Interviewer: What is the target?

Designer: A winged helix-turn-helix transcriptional regulator from Sphingomonadaceae, or possibly one domain of it.

Interviewer: The target sequence is MTAALPSQAVFDAIADPVRRDILAALTERPAGVEEIAARFPISRPAVSRHLKLLLRAGLVARRESGRNNIYRIETAPLEAVRTWMNDIWQGRLALLKRIAEGDS

The starting binder, a 92-residue minibinder, is SEEKEEEIEKKLRKIFKILKEFGGKYFKKKIEKMEKLLLLMNKKGISLKEGFLFLEEFMKDAKIIAEALGIKPEEKINEIKEIMEEILKIQQ

In silico complex, binder last:
């Protein structure tokens, strides 16, 4: 089989720097919408929309705690992105190797 | 000259030390291979300009994963770019 490609949903989710900032915040500790919204200059509805996209991409997991949802980061989908990027760079470094070893 | 080659080698090793700080966990083997290739180009007297284009593209890709994991690589990327500029001036 060829190298696995990450799902389009994972790519779309991490292409947005706001969503990368939200993921970064969740590496520190799980958090709810209110806590995340307090950290960033974005509204609660915007945070909820970003978290929904991250949830669908599998990059966060949601747990109910009373009336609130608590989100935590899930890094497993990033492994597929890592694998894909490493495969691309294997080919690019083969080209660089030809440059380094070829005629100058 | 041998003096220029040694100066550039030191700067290249500094670049790759910094690069490993934000990309080493996910891309260790690729970073090490790129370092060996750029050191080889320097030893052979080949211009590093094209190699640095590869390094810049690599940093763009590595930055995406680093930021998603809470690593803020921009200062390190800027430091690397400054060293790349110093190297190209030495080669001119």
């Amino acid at each position: 089989m060829t190298a696995a490609l990450p799902s389009q949903a994972v790519f779309d989710a991490i292409a947005d720097p706001v969503r990368r900032d939200i993921l970064a915040a969740l590496t520190e500790r799980p958090a709810g919408v209110e806590e995340i919204a307090a950290r960033f200059p974005i509204s609660r509805p915007a945070v909820s929309r970003h978290l929904k996209l991250l949830l669908r991409a599998g990059l966060v997991a949601r747990r109910e705690s009373g009336r609130n949802n608590i989100y935590r980061i899930e890094t497993a989908p990033l492994e597929a992105v890592r694998t894909w990027m490493n495969d691309i760079w294997q080919g690019r470094l083969a080209l660089l190797k030809r440059i380094a070893e070829g005629d100058s | 000259s041998e003096e220029k080659e040694e100066e550039i080698e030191k700067k290249l090793r500094k670049i790759f030390k910094i690069l490993k700080e934000f990309g080493g966990k996910y891309f260790k083997k690729k970073i090490e291979k790129m370092e060996k290739l750029l050191l080889l180009m320097n030893k052979k007297g080949i211009s590093l300009k094209e190699g640095f284009l590869f390094l810049e593209e690599f940093m763009k890709d590595a930055k995406i994963i680093a930021e998603a994991l809470g690593i803020k690589p921009e200062e390190k990327i800027n430091e690397i770019k400054e060293i790349m500029e110093e190297i190209l001036k030495i080669q001119q």

Where does it sit?

Designer: Its two main helices lie against a largely helical site, running from the target's Leu78 to Glu101 and taking in Ile14 and Arg20. All structures and binding changes here are computed, and no measurement confirms them.

Interviewer: In the binder's first helix, Leu37 rests on the target's Leu96, Lys97 and Ala100. Does Leu37 to Thr cost us any binding?

Designer: Yes, binding is predicted to drop, so we keep the starting design. Threonine retains Leu96 and Lys97 but misses Ala100, probably because it is shorter.

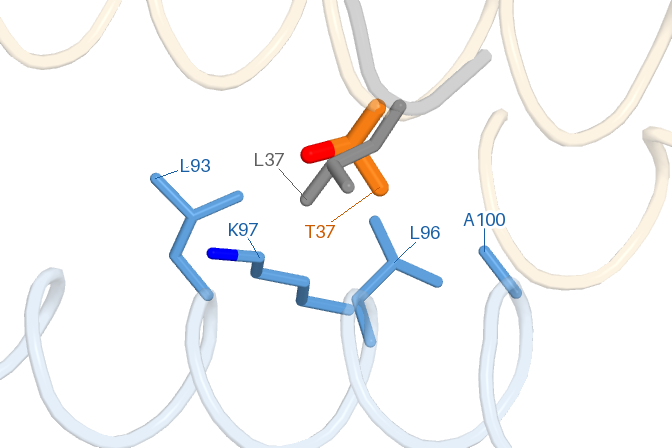
Leu37 to Thr near Leu93, Leu96, Lys97 and Ala100, with the old side chain gray, the new one orange and target residues blue. The close-ups each come from a single predicted structure, whose polar contacts are dashed; the description keeps to bonds found in a majority of the models.

Interviewer: In the second helix, Ile65 meets the target's Val81, Arg82 and Met85, while Ala68 only grazes the area around Arg20 and Leu78. Say what Ile65 to Met with Ala68 to Val does to the interaction.

Designer: It is predicted to tighten, making this the best design so far. Methionine keeps only Met85, but valine settles against Arg20, Leu23 and Leu78, and the binder's Lys72 gains a salt bridge to Asp21. Valine may fill space that alanine leaves empty, though neither edit is isolated.

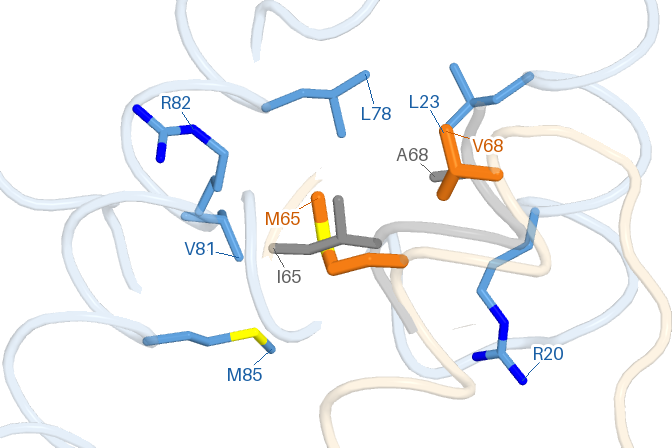
Ala68 to Val and Ile65 to Met, with target Arg20, Leu23, Leu78, Val81, Arg82 and Met85.

Interviewer: Besides those Val68 contacts, Glu67 forms a salt bridge with the target's Arg20, and Lys17 has no steady partner. Determine whether binding rises after Lys17 to Asn, Glu67 to Phe and Val68 to Phe.

Designer: No, predicted binding falls sharply, and we drop these edits. Asn17 stays unengaged, Phe67 touches Arg20 without pairing charges, and Phe68 shifts to Ile14, Leu59, Leu78 and Val81. The lost bridge and added bulk could both hurt.

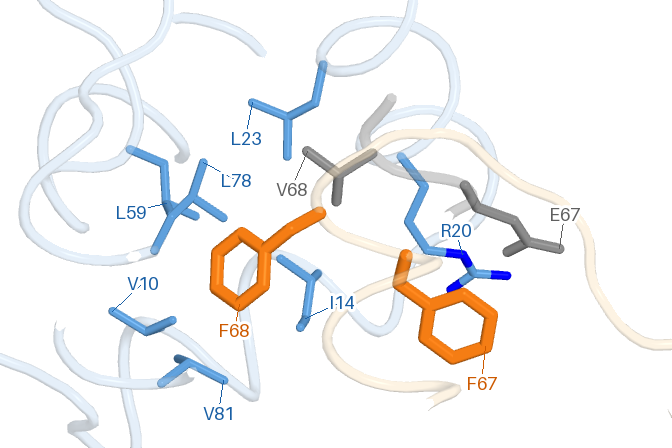
Val68 to Phe and Glu67 to Phe, with target Ile14, Arg20, Leu59, Leu78 and Val81.

Interviewer: Lys30 lies along the target's Asn86, Trp89, Gln90 and Leu93. Glu50 touches Ile99, and Phe54 spans Trp89 to Ile99. What happens with Lys30 to Gln, Glu50 to Gly and Phe54 to Tyr?

Designer: Predicted binding stays put, so none is adopted. Gln30 loses Leu93 and a hydrogen bond to Gln90, Gly50 disengages, and Tyr54 keeps Trp89, Arg92 and Leu96. The lost contacts seem dispensable.

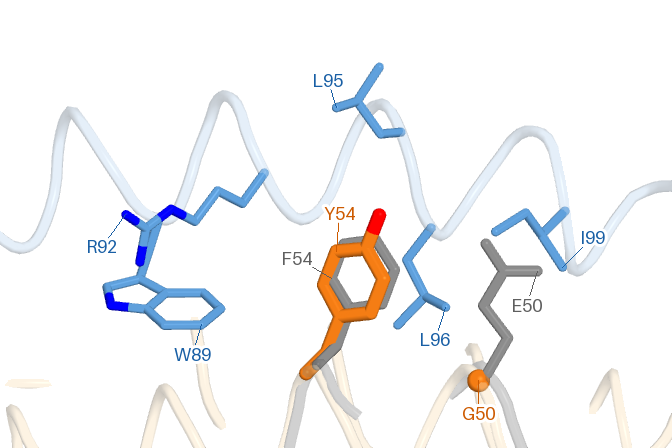
Phe54 to Tyr and Glu50 to Gly, with target Trp89, Arg92, Leu95, Leu96 and Ile99.

Interviewer: Phe27 presses on the target's Met85 and Asn86, near Lys30's patch. Asp61 touches Met85 and hydrogen-bonds to Trp89. With Phe27 to Gln, Lys30 to Ser and Asp61 to Met, is binding less or more avid than in the best design so far?

Designer: Far less avid, by prediction, so we discard them. Gln27 hardly reaches Asn86, Ser30 keeps only the Gln90 hydrogen bond, and Met61 touches Trp89 but cannot replace aspartate's bond. The center of the interface probably loses both packing and polar anchoring.

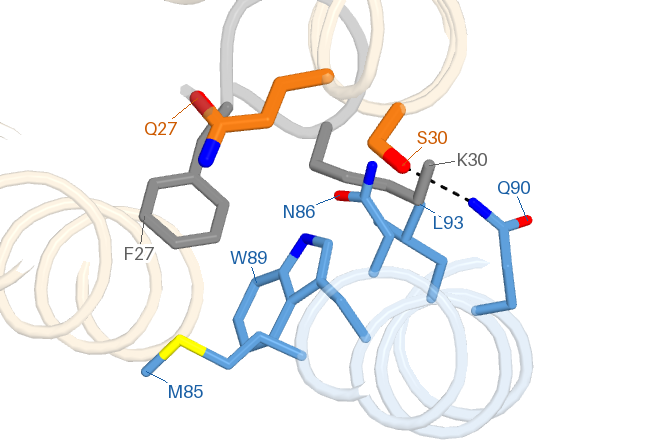
Lys30 to Ser and Phe27 to Gln, with target Met85, Asn86, Trp89, Gln90 and Leu93.

Interviewer: Met65 sits on the target's Met85, and Glu67 and Val68 both meet Arg20. Would Met65 to Ile, Glu67 to Ala and Val68 to Tyr make the binder worse or better?

Designer: Much worse in the prediction, and they are left behind. Ile65 moves to Leu78, Val81 and Arg82, and Ala67 gives up the salt bridge. Tyr68 reaches Leu59, Ile73, Pro77 and Leu78 and hydrogen-bonds to Glu74's backbone. Those gains apparently cannot offset a weaker hold on Arg20.

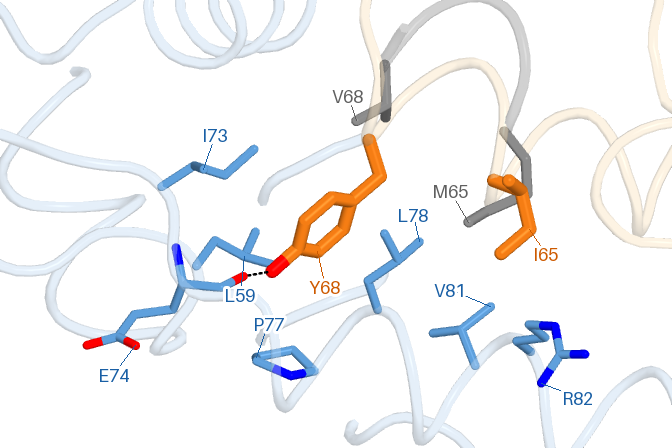
Val68 to Tyr and Met65 to Ile, with target Leu59, Ile73, Glu74, Pro77 and Leu78.

Interviewer: Lys33 touches the target's Leu93, while Glu67 and the loop residue Lys72 pair with Arg20 and Asp21. Do Lys33 to Glu, Glu67 to Phe and Lys72 to His cost us anything?

Designer: Yes, modelled binding weakens, so we pass on them. Glu33 keeps Leu93, but Phe67 moves to Thr27, Ile73 and Thr75, and His72 only brushes Thr27. Losing both salt bridges plausibly lets this end slip.

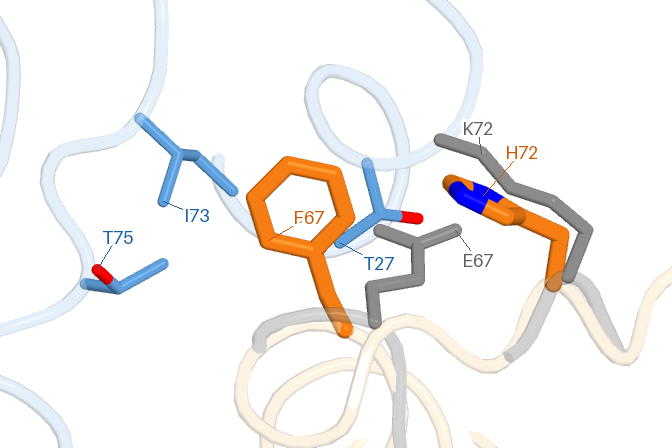
Glu67 to Phe and Lys72 to His near target Thr27, Ile73 and Thr75, with the old binder laid onto the new pose.

Interviewer: Lys30, Lys33 and Leu37 together cover the target from Asn86 to Ala100. Say what Lys30 to Asn, Lys33 to Glu and Leu37 to Thr do to the interaction.

Designer: They tighten it in the model, and all three join the best design so far. Asn30 hydrogen-bonds to Asn86's side chain and backbone. Glu33 bonds to Gln90 and forms a salt bridge with Lys97, while Thr37 keeps Leu96 and Lys97. Since Thr37 alone was unfavorable, the polar pair probably drives the gain, with an acid suiting Lys97 better than another lysine does.

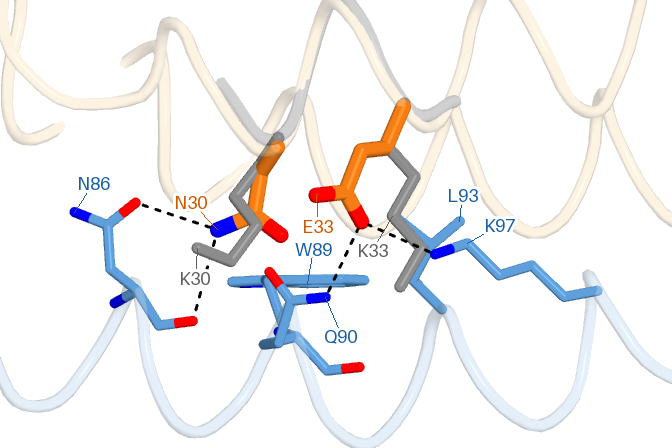
Lys30 to Asn and Lys33 to Glu, with target Asn86, Trp89, Gln90, Leu93 and Lys97.

Interviewer: Tyr26 leans on the target's Arg82 and bonds to Asn86 through its backbone. Phe54 now covers Trp89, Arg92, Leu93 and Leu96. Does binding rise after Tyr26 to Gln and Phe54 to Ala?

Designer: No, the prediction stays flat, and we keep neither. Gln26 preserves both contacts, while Ala54 merely skims Trp89 and Leu96. The contacts don't explain why losing so much packing costs so little.

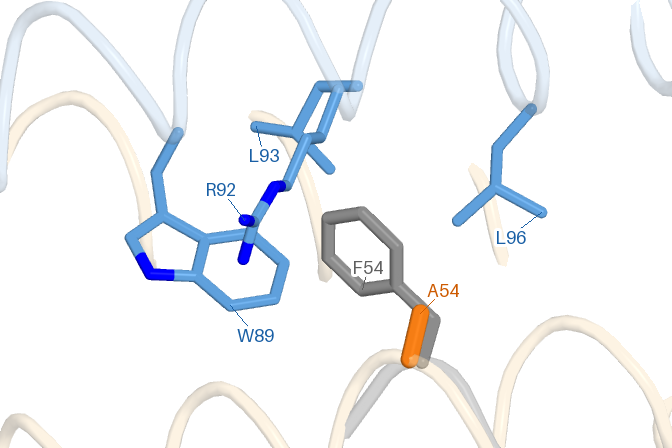
Phe54 to Ala, with target Trp89, Arg92, Leu93 and Leu96.

Interviewer: Leu38 scarcely reaches the target's Leu96, and Met65 now touches Val81 and Met85. What happens with Leu38 to Phe and Met65 to Ile?

Designer: Binding is expected to go down, so both revert. Phe38 gains Leu96, but Ile65 keeps only Met85, and the binder's Ile64 leaves Arg20. Flexible methionine may fit better than branched isoleucine, though Phe38 could be responsible.

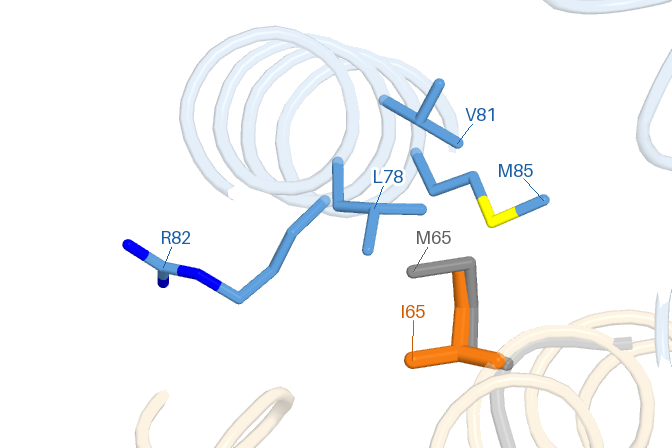
Met65 to Ile, with target Leu78, Val81, Arg82 and Met85.

Interviewer: Phe27 still rests on the target's Met85 and Asn86. Does Phe27 to Val alone bind less or more avidly?

Designer: Far less avidly, the model says, so phenylalanine stays. Valine loses Met85 and hardly meets Asn86, and the binder's Asn30 comes off Trp89. The ring's size and reach seem essential here.

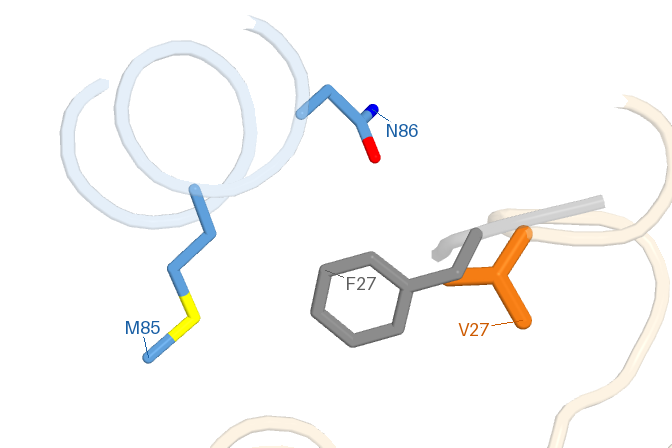
Phe27 to Val, with target Met85 and Asn86.

Interviewer: Glu50 now just grazes the target's Leu96. Would Glu50 to Ile be worse or better?

Designer: Neither, as predicted, so glutamate remains. Isoleucine also only grazes Leu96, probably too distant for its hydrophobicity to help.

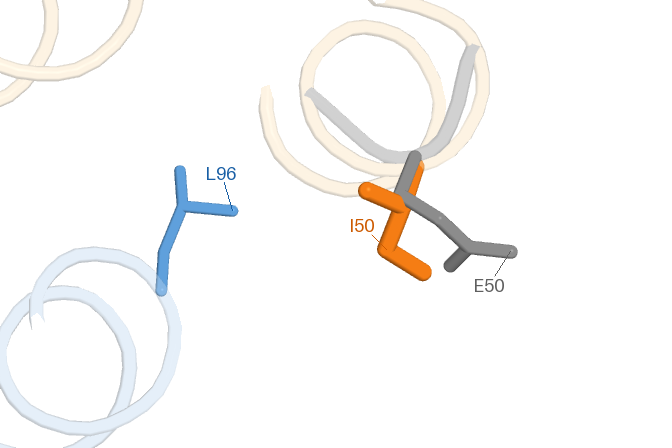
Glu50 to Ile, with target Leu96.

Interviewer: With Tyr26 on the target's Arg82 and Asn86, and Glu50 at the edge of Leu96, do Tyr26 to Lys and Glu50 to Leu cost us binding?

Designer: Yes, the predicted loss is large, and both are dropped. Yet Lys26 keeps its contacts and adds a salt bridge to Glu79, and Leu50 reaches Leu96. The binder's Lys44 does lose its bond to Glu101's backbone, and a positive charge beside Arg82 may be unwelcome, but the contacts don't explain so large a fall.

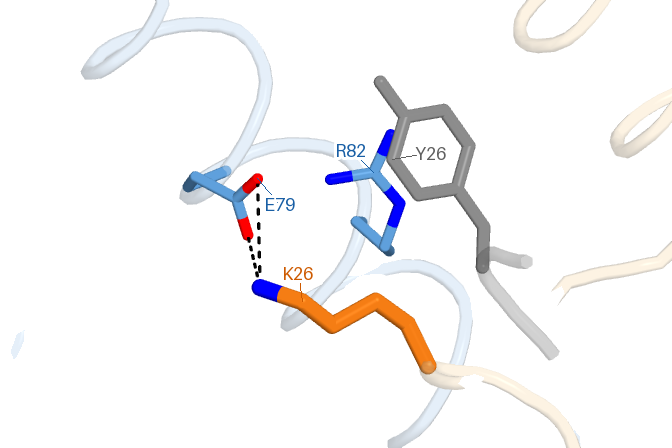
Tyr26 to Lys, with target Glu79 and Arg82.

Interviewer: Phe27 covers the target's Met85 and Asn86, Asn30 bonds to Asn86, and Glu50 skims Leu96. Say what Phe27 to Leu, Asn30 to Gln and Glu50 to Trp do.

Designer: They loosen the modelled interaction and aren't retained. Leu27 misses Met85, Gln30 trades the Asn86 bonds for one to Gln90's backbone, and Trp50 finds no steady partner. Losing Met85 fits the other replacements of Phe27, though any of the three edits could contribute.

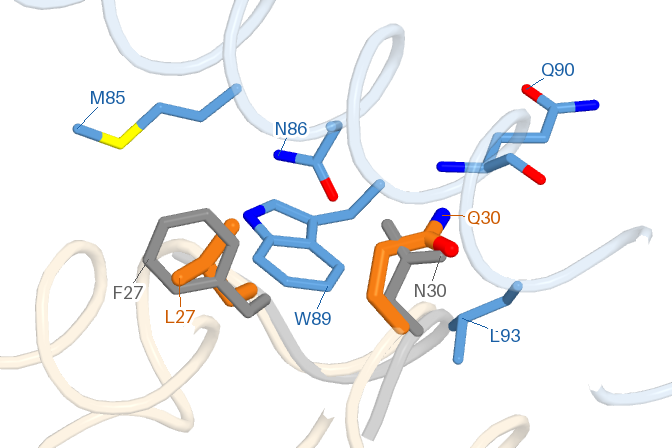
Asn30 to Gln and Phe27 to Leu, with target Met85, Asn86, Trp89, Gln90 and Leu93.

Interviewer: Leu69, late in the second helix, has only a glancing contact with the target's Ala24. Determine whether binding rises after Leu69 to His.

Designer: Yes, predicted binding rises, giving a new best design so far. Histidine hardly touches Ala24 either, so its own contacts don't explain this. The effect may be indirect: the binder's Tyr26 gains a backbone hydrogen bond to Arg82, and Met65 swaps Val81 for Arg82.

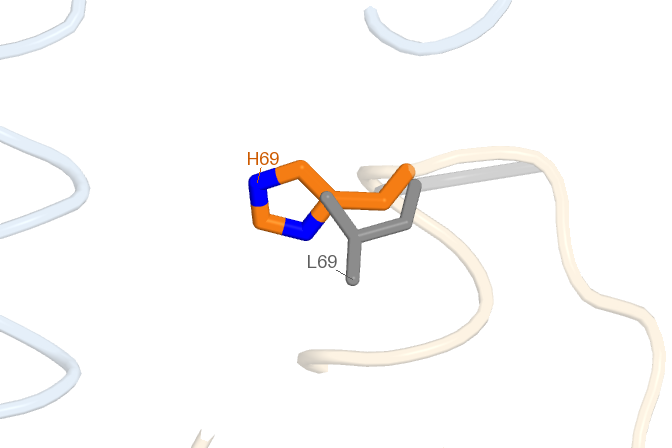
Leu69 to His, with no target residue close enough to be drawn.

Interviewer: Tyr26 now lies against the target's Arg82, with backbone bonds to it and Asn86. What happens with Tyr26 to Asp?

Designer: Binding is expected to hold, and tyrosine stays. Aspartate still touches Arg82 and keeps the Asn86 bond. As with glutamine, the ring appears unnecessary.

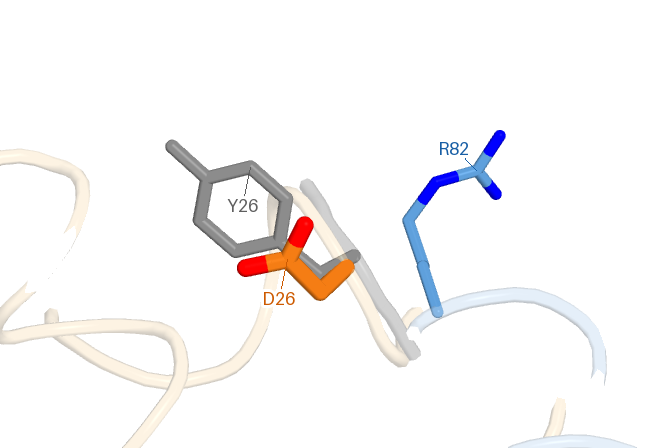
Tyr26 to Asp, with target Arg82.

Interviewer: Val68 nestles against the target's Arg20, Leu23 and Leu78, with a backbone bond to Ala24. Does Val68 to Phe alone bind less or more avidly?

Designer: Far less avidly in the prediction, so valine stays. The ring adds Ile14, but the Ala24 bond disappears and the binder's Ile64 loses Ile14. Crowding is the likely cause, consistent with both earlier designs carrying a ring here.

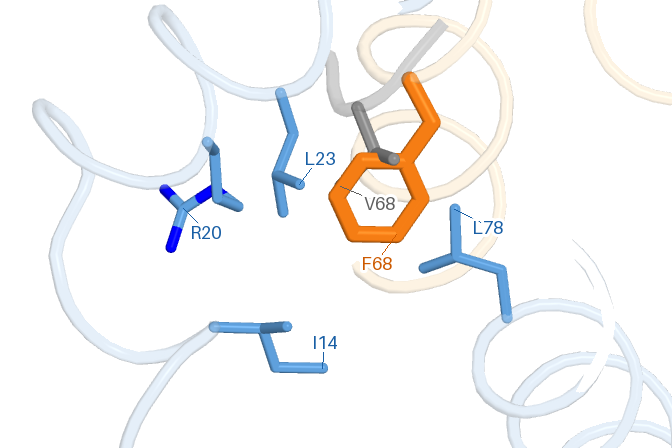
Val68 to Phe, with target Ile14, Arg20, Leu23 and Leu78.

Interviewer: Which design is best overall?

Designer: The one carrying Asn30, Glu33, Thr37, Met65, Val68 and His69. It is predicted to bind far better than the start, with a confidently modelled interface.

Its sequence is SEEKEEEIEKKLRKIFKILKEFGGKYFKKNIEEMEKTLLLMNKKGISLKEGFLFLEEFMKDAKIMAEVHGIKPEEKINEIKEIMEEILKIQQ

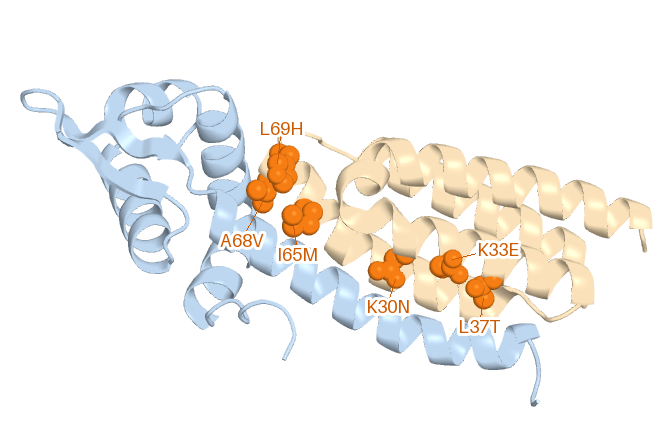
The final complex, with the target pale blue, the binder pale orange and side chains that differ from the start as orange spheres.

Interviewer: What does this target want from a binder?

Designer: Most clearly, the predictions favor a large ring at binder position 27, against the target's Met85 and Asn86, and a compact hydrophobic residue at 68, among Arg20, Leu23 and Leu78. Histidine is favored at 69, for unclear reasons.

Grouped edits suggest methionine at 65 and matched polar partners: Asn30 for the target's Asn86, Glu33 for Lys97, Asp61 for Trp89, Glu67 for Arg20 and Lys72 for Asp21. Positions 26, 50 and 54 tolerate several replacements, although Lys26 with Leu50 fares badly.

The predictions argue against shrinking Phe27, putting a ring at 68, using Thr37 on its own, or trading the salt bridges at Arg20 and Asp21 for more surface contact.